# Recognition of a Mycobacterial Polyketide Synthase by an Antibody Fv

A tyrosine on a helix was the most distinctive residue of this site on a polyketide synthase from Mycobacterium. Side chains from every heavy-chain binding loop of an antibody Fv converged on it, while small residues lay to one side and charged ones to another. All structures and effects described here were predicted with a structural model, and although plausible, they were not verified by experiment.

Target sequence: MKSYDEIEAMLAEQVADRTGTPANEVDRTRRFDKLGLDSADAVRLVGELEDFVGRPLSAALPYNYPTIEQLARCIANGDD

Starting Fv: VH: QITLKESGPTLVKPTQTLTLTCTFSGFSLDEFFTKVSWIRQPPGKALEWLASIFWADVKEYNPSLKSRLTVTKDTSKNQVVLTMTNMDPVDTATYYCARNRAGEDAYWGQGTLVTVSS VL: DIQMTQSPSSLSTSVGDRVTITCRASQDINNFLAWYQQKPGKAPKLLIYDADKLQSGVASRFSGSGSGTDFTFTISSLQPEDVATYFCQQTFNSTLTFGQGTKLEIK

Folding the sequences together gives this model.
């Protein structure tokens, strides 16, 4: 089971990879679209998150939990 | 400019199936953070969410009505279609479609009144 | 399901008075809350998004505040044209839920 900190770090690295921002500088509280992700990025993000946590996830998650902090908390708490 | 418009029958009989079409312009349902929702309002009463369809073709339904609802999209026509089975007079309401982007804006159609009566 | 508890259900007050309406969410929704005005026979009109951000073209007498579970909508000085029903909507997730509304009337 992945912790909040593990999930948050993984998401920050995915965003960093797409945006060219160092992972430690990615804003965890800013919406994914404001960080520069597009819809293809969001699909990849969910796919990577599924592989990371080892269970299926809804593609609506980045809509429902649109920041790294919110999405990581949702997954860590099992609120999806 | 973003617009949405509801179309379909304004009078249906009890037990019939209602089909409503939301035709929109100024956005694509394939855009990130975009969904189209169906919401109804019985005369003089609160708004009630029915169903949503997302940019990733995920669908969500109000659990109390889920067995009666189907939402589909046609991206090439910029349309979302709601089907609601077994209509009853208590389903008389104004039906709206609306486009939301998470945490930012909302655009609503003008609504269409559907009356369910014998 | 995120439940939105809105109060009061109705309010009658005078032109120029300060109006306060509240919503409570059944769980933490950060700042993902909207306030709407609806006049009879019209589609809802968005006034406030993200709890405290005024929508373009909306009069500055309208404001919102709060985060987490407790949110407040304020009209600083009630005008005759503000007679309407006001309601909150959580925008935190896709299961759209609305407060039951506050019917605002002028004495």
């Amino acid at each position: 089971m992945k912790s909040y900190d593990e999930i948050e770090a993984m998401l920050a690295e995915q965003v960093a990879d797409r945006t060219g921002t160092p992972a430690n500088e990615v804003d965890r509280t800013r919406r994914f679209d404001k960080l520069g992700l597009d819809s293809a990025d969001a699909v990849r993000l969910v796919g990577e998150l599924e592989d990371f946590v080892g269970r299926p996830l809804s593609a609506a998650l980045p809509y429902n939990y649109p920041t790294i902090e919110q999405l990581a908390r949702c997954i860590a708490n099992g609120d999806d | 400019q973003i617009t949405l418009k509801e179309s379909g029958p304004t009078l249906v009989k009890p037990t019939q199936t209602l089909t409503l079409t939301c035709t929109f312009s100024g956005f694509s349902l394939d855009e990130f953070f975009t969904k189209v929702s169906w919401i109804r309002q019985p005369p003089g009463k609160a708004l009630e969410w029915l169903a949503s369809i997302f940019w990733a073709d995920v669908k969500e339904y109000n659990p109390s009505l889920k067995s009666r609802l189907t939402v589909t999209k046609d991206t090439s026509k910029n349309q979302v279609v709601l089907t609601m089975t077994n209509m009853d007079p208590v389903d008389t309401a104004t039906y709206y479609c609306a486009r939301n982007r998470a945490g930012e804006d909302a655009y609503w159609g003008q609504g269409t009144l559907v009356t369910v009566s014998s | 399901d995120i439940q939105m508890t809105q109060s009061p259900s109705s309010l009658s007050t005078s032109v120029g008075d300060r109006v306060t309406i509240t919503c409570r969410a059944s769980q933490d929704i950060n700042n993902f809350l909207a306030w709407y005005q609806q006049k009879p026979g019209k589609a809802p009109k968005l006034l406030i998004y993200d709890a405290d951000k005024l929508q373009s073209g909306v009069a500055s007498r309208f404001s919102g505040s709060g985060s987490g579970t407790d949110f407040t909508f304020t009209i600083s000085s009630l005008q005759p044209e503000d007679v309407a029903t006001y309601f909150c909507q959580q925008t935190f997730n896709s299961t759209l839920t609305f407060g039951q509304g506050t019917k605002l009337e002028i004495k």

Binder residues carry the prefix H: or L: for the heavy or light chain, and target residues, such as that tyrosine, Y63, carry none. Numbering runs sequentially along each chain and follows no antibody convention. Each variant was built on and compared with the parent sequence, the best design up to that point, and its edits were kept only if it ranked higher.

## The surface around Y63 and Y65

The edit H:F54L replaced a CDR-H2 ring that rested against A60 and Y63. Predicted affinity for the target decreased relative to the parent sequence. The variant could not be placed reliably on the target, so its contacts were unknown, but leucine may have been a poor substitute for a flat aromatic face beside Y63.

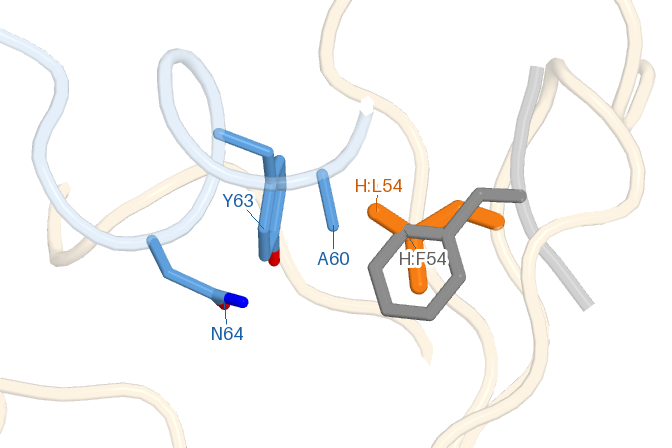
H:F54L beside A60, Y63 and N64, with the old side chain in gray, the new one in orange and target residues in blue. Throughout, dashed lines are the polar contacts of just the one model drawn; the discussion ignores those that don't recur across predictions.

In CDR-L3, L:T91H and L:F92R were made together. The threonine had no consistent partner on the target, and the phenylalanine leaned on Y65. This variant's modelled grip was tighter than before, and it became the parent sequence. L:R92 formed a backbone hydrogen bond with Y65 and a salt bridge with D79, L:H91 grazed N64, and L:F32 in CDR-L1 gained contact with Y65. Polar pairing plausibly suited these target loops better than a nonpolar ring did, although neither edit could be credited alone.

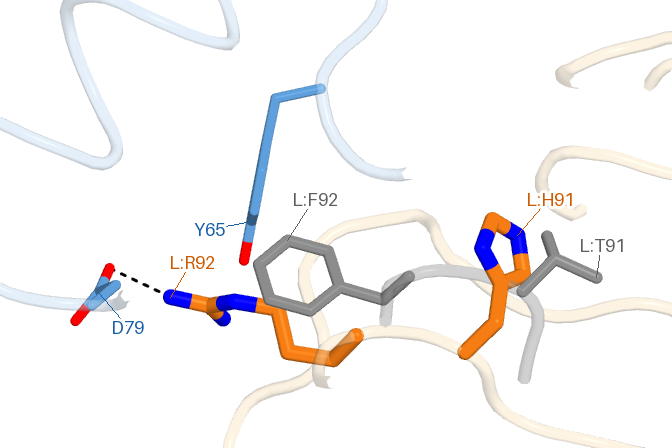
L:F92R and L:T91H with Y65 and D79, the earlier binder superimposed on the new pose.

## The flanks of the site at R31 and S39

H:A102D and H:G103Y altered neighboring residues in CDR-H3, where the alanine had touched Y63 and the glycine had only brushed R31. Versus the parent sequence, this variant was predicted to be by far the weaker binder. No dependable binding arrangement emerged for it. A carboxylate against Y63, an added bulky ring or the loss of glycine's backbone freedom could each have disturbed the loop.

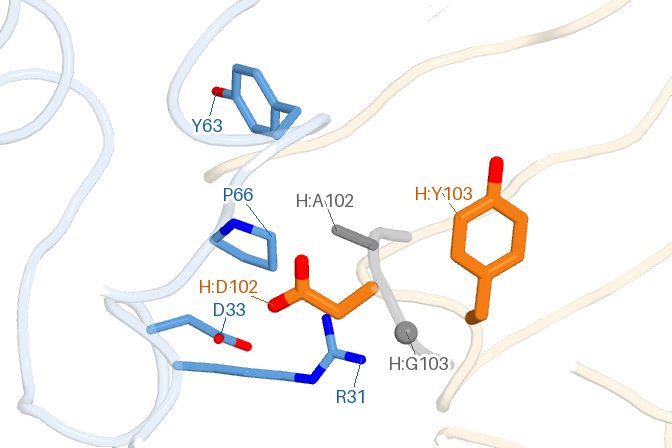
H:A102D and H:G103Y among R31, D33, Y63 and P66.

H:W55L exchanged the CDR-H2 tryptophan that lay across S39, A42 and Y63. Put simply, the variant was predicted to bind the target worse. Its position on the target was too uncertain for new contacts to be assigned. The broad indole had spanned separate helical segments, a distance that leucine probably could not cover.

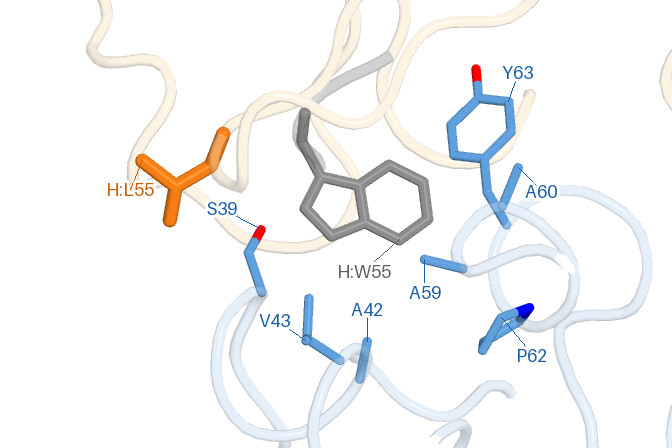
H:W55L facing S39, A42, V43, A59, A60, P62 and Y63.

H:E104D shortened an acidic CDR-H3 side chain that formed a salt bridge with K34 while lying near the like-charged D33. The prediction suggested that this edit rendered the binder less potent at binding than the parent sequence. The modelled complex was again indeterminate. Since the charge was unchanged, reach was a likely factor: aspartate may have met K34 less easily while still being repelled by D33.

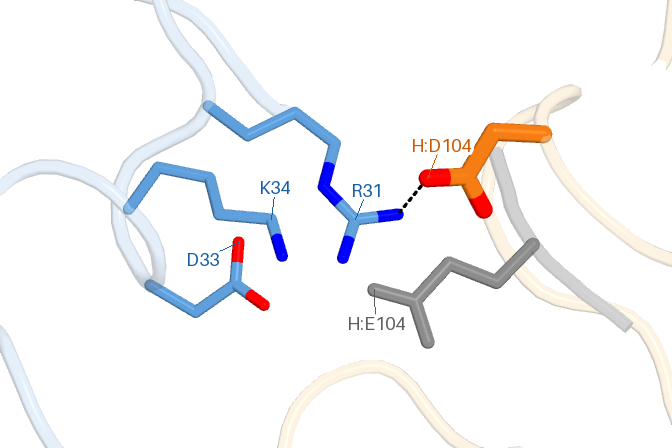
H:E104D near R31, D33 and K34.

## The heavy-chain loops facing Y63 and R31

H:K35L in CDR-H1 was combined with H:N100M in CDR-H3. The lysine had lain against Y63, which the asparagine only just reached. Computed binding after these edits was worse than that of the parent sequence. H:L35 still met Y63 and H:M100 remained at its edge, so the contacts did not explain the decline, nor did this variant show which edit was responsible.

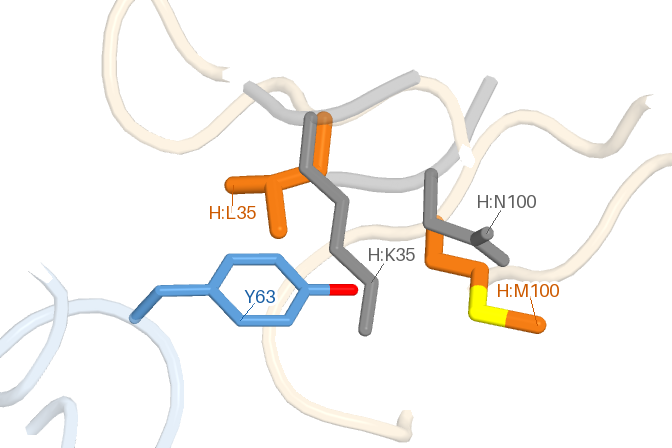
H:K35L and H:N100M next to Y63.

H:G103D added an acidic side chain where glycine had made glancing contact with R31. With the parent sequence as reference, predicted affinity fell. H:D103 did settle against R31 and form a salt bridge with it. Elsewhere, however, H:D30 lost a backbone hydrogen bond with S39, H:F32 parted from the target's F32, and H:A102 left Y63. Replacing the glycine probably shifted the loop or the whole Fv, at a cost that the new ion pair did not repay.

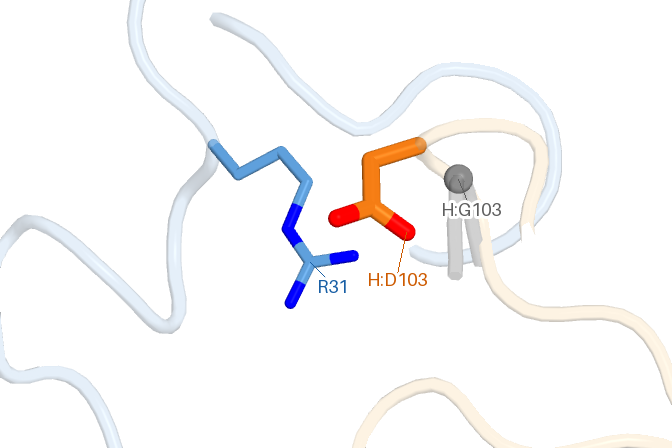
H:G103D alongside R31.

H:A56Y and H:A102V enlarged two alanines, the first in CDR-H2 at the fringe of V43 and A59, the second in CDR-H3 against Y63. The variant's grip was expected to be looser than before. H:Y56 engaged V43, and H:V102 contacted R31, Y63 and P66, with a backbone hydrogen bond to R31. H:E60 also reached A60 and hydrogen-bonded to S58, but the bond between H:D30 and S39 disappeared. The extra bulk may have displaced the binder from a better seat, though the share due to each edit was unresolved.

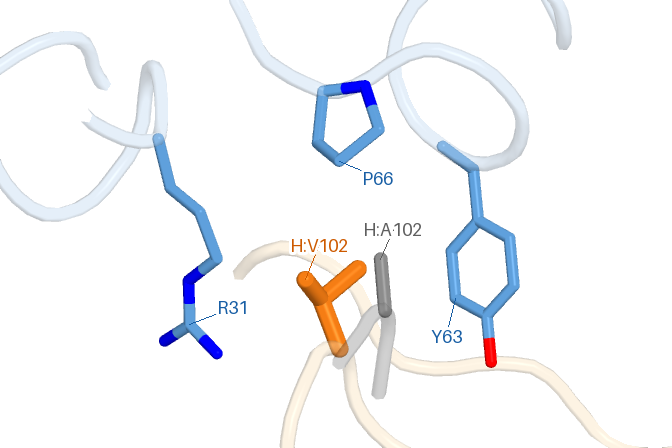
H:A102V with R31, Y63 and P66.

H:A102F, made alone, put an aromatic ring on the alanine that touched Y63. Compared with the parent sequence, this variant was probably the weaker binder, according to the model. The ring kept Y63 and extended to P66, while H:D30 once more lost its hydrogen bond with S39. Every variant with a larger residue at H:102 had ranked lower, which suggested that a small side chain there let the neighboring loops sit close to the target.

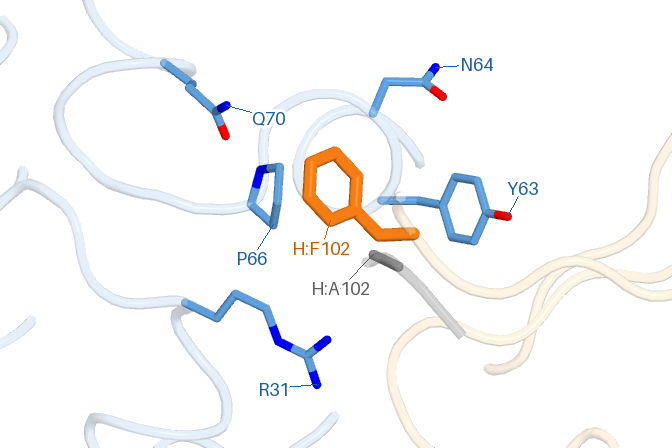
H:A102F amid R31, Y63, N64, P66 and Q70.

## The region around D33

H:F33L changed a CDR-H1 phenylalanine lodged among the target's F32, D33, P62, Y63 and P66. In short, the variant was predicted to bind the target better, and the edit passed into the parent sequence. Leucine had a narrower footprint, confined to D33 and P62. The contacts alone did not account for the gain, but a smaller, more flexible side chain may have fitted between these helical segments with less strain.

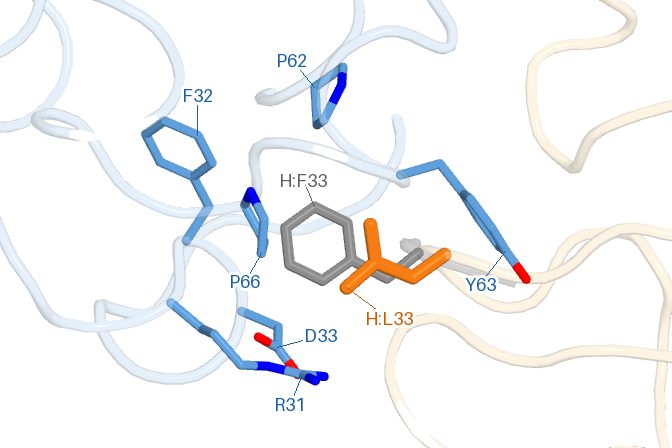
H:F33L with the target's R31, F32, D33, P62, Y63 and P66.

H:R101N removed a positive charge from CDR-H3 that, in the parent sequence, sat close to the similarly charged R31. By prediction, the edit left the binder far less potent at binding than that parent. H:N101 formed a hydrogen bond with R31, an apparently favorable exchange that did not explain the result. The arginine had formed a salt bridge with D33 in the starting complex, so its length and charge may have mattered more than the nearby repulsion.

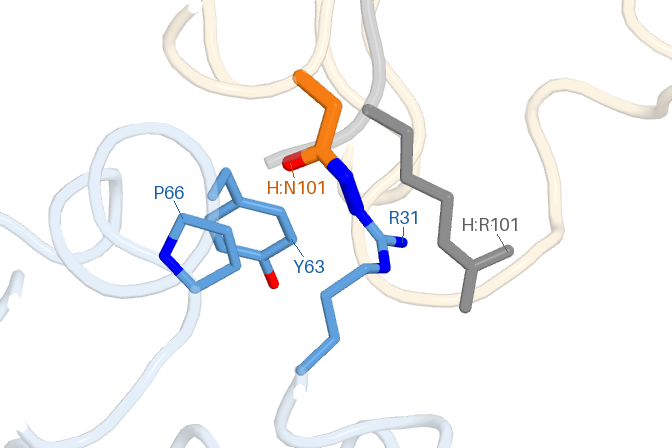
H:R101N with R31, Y63 and P66, the earlier binder superimposed on the new pose.

## CDR-H1 and CDR-H2 against the helices

H:K35A cut the CDR-H1 lysine lying against Y63 back to a methyl group. Modelled binding after the edit was worse than that of the parent sequence. Alanine still touched Y63, but presumably offered the ring less surface than the long hydrocarbon stem of lysine had.

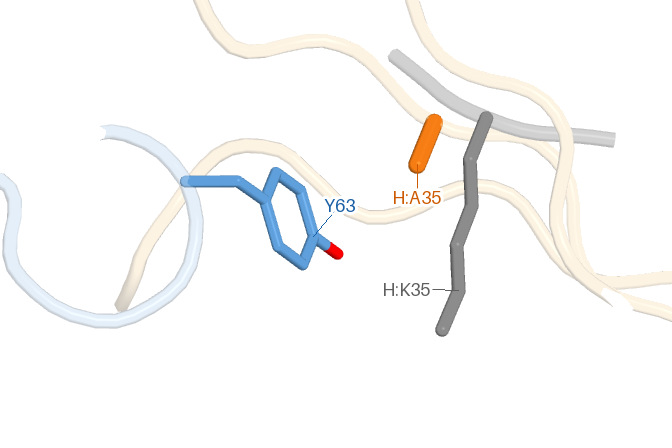
H:K35A beside Y63.

H:K35L, this time on its own, replaced the same lysine at Y63 with a branched, uncharged side chain. Predicted affinity was roughly maintained, and the parent sequence kept its lysine. Leucine preserved the contact with Y63. Together with the alanine variant, this implied that hydrocarbon bulk counted for more than charge here. It also pointed to H:N100M as the liability in the earlier pair, though only tentatively, because the parent sequence had since changed.

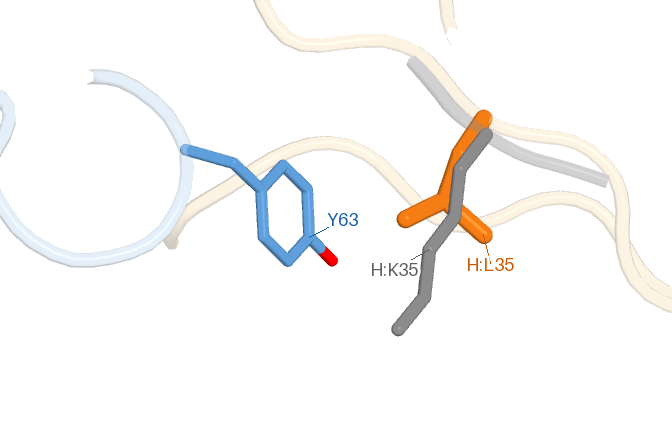
The single edit H:K35L beside Y63.

H:F32L altered a CDR-H1 residue that sat among the target's F32, D33, L37, D38, S39 and A42 and made a backbone hydrogen bond with S39. The variant's computed grip was far tighter than before, and it became the parent sequence. Leucine retained F32, D33, L37 and A42 but gave up D38 and S39, including the hydrogen bond. It may have filled the nonpolar part of this patch without pressing a rigid ring against the polar rim.

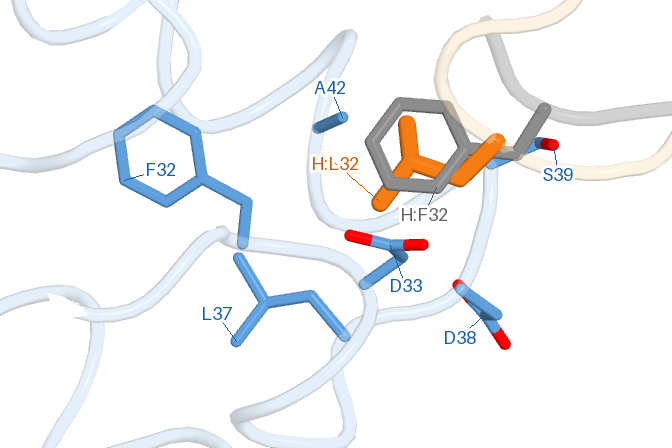
H:F32L with the target's F32, D33, L37, D38, S39 and A42.

H:F54Y added a hydroxyl to the CDR-H2 ring in contact with A60 and Y63. Versus the parent sequence, the variant was predicted to be about as good a binder, and the edit was not kept. Tyrosine met the same partners. Given the decline with leucine, the aromatic ring appeared to be the useful feature, with the hydroxyl adding little.

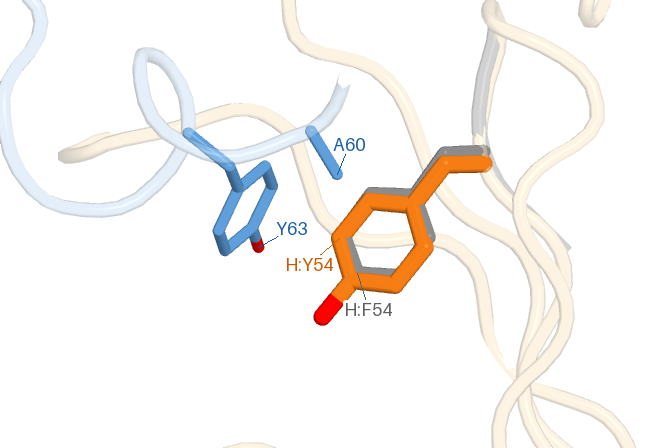
H:F54Y beside A60 and Y63.

## The interface as a whole

The best design carried L:T91H, L:F92R, H:F33L and H:F32L, and it was predicted to bind far better than the starting Fv.

Final Fv: VH: QITLKESGPTLVKPTQTLTLTCTFSGFSLDELLTKVSWIRQPPGKALEWLASIFWADVKEYNPSLKSRLTVTKDTSKNQVVLTMTNMDPVDTATYYCARNRAGEDAYWGQGTLVTVSS VL: DIQMTQSPSSLSTSVGDRVTITCRASQDINNFLAWYQQKPGKAPKLLIYDADKLQSGVASRFSGSGSGTDFTFTISSLQPEDVATYFCQQHRNSTLTFGQGTKLEIK

Its interface was modelled with confidence. H:K35, H:F54 and H:W55 gathered around Y63, while H:A56 and H:V58 covered A59. H:L32 held the patch around L37, H:L33 met D33, P62 and P66, and H:D30 made its backbone hydrogen bond with S39. Salt bridges joined H:R101 to D33 and H:E104 to R31. In the light chain, L:F32 rested on N64 and Y65, and L:H91 hydrogen-bonded to N64. The earlier pairing of L:R92 with D79 was not evident, leaving its contribution uncertain.

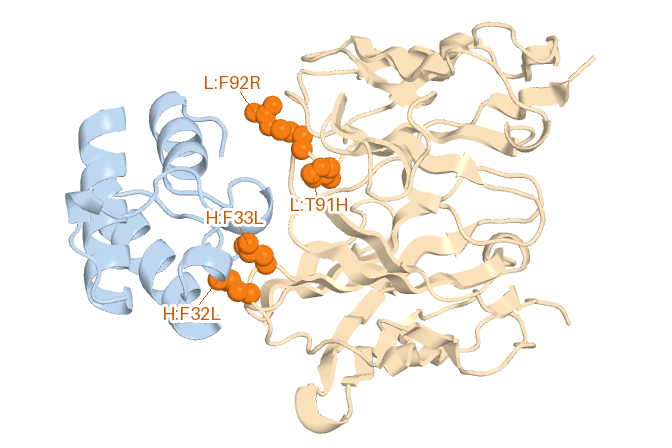
The whole final complex, with the target in pale blue, the binder in pale orange and side chains that differ from the start as orange spheres.

For this target, the predictions favored aromatic side chains at H:54 and H:55, with phenylalanine or tyrosine at the first and tryptophan at the second, supported by lysine or leucine against Y63 at H:35. At H:32 and H:33 they preferred leucine to phenylalanine, most strongly at H:32. In CDR-H3 they favored long charged residues, H:R101 and H:E104, facing the target's charged stretch from R31 to K34, with the small H:A102 and H:G103 between them. In CDR-L3 they favored histidine and arginine together at L:91 and L:92, near N64 and Y65.

The predictions argued against removing the CDR-H2 rings, trimming H:35 to alanine, shortening the charged residues of CDR-H3 or enlarging its small ones. Additional contacts were a poor guide to predicted binding, particularly when they came at the expense of the backbone hydrogen bond between H:D30 and S39.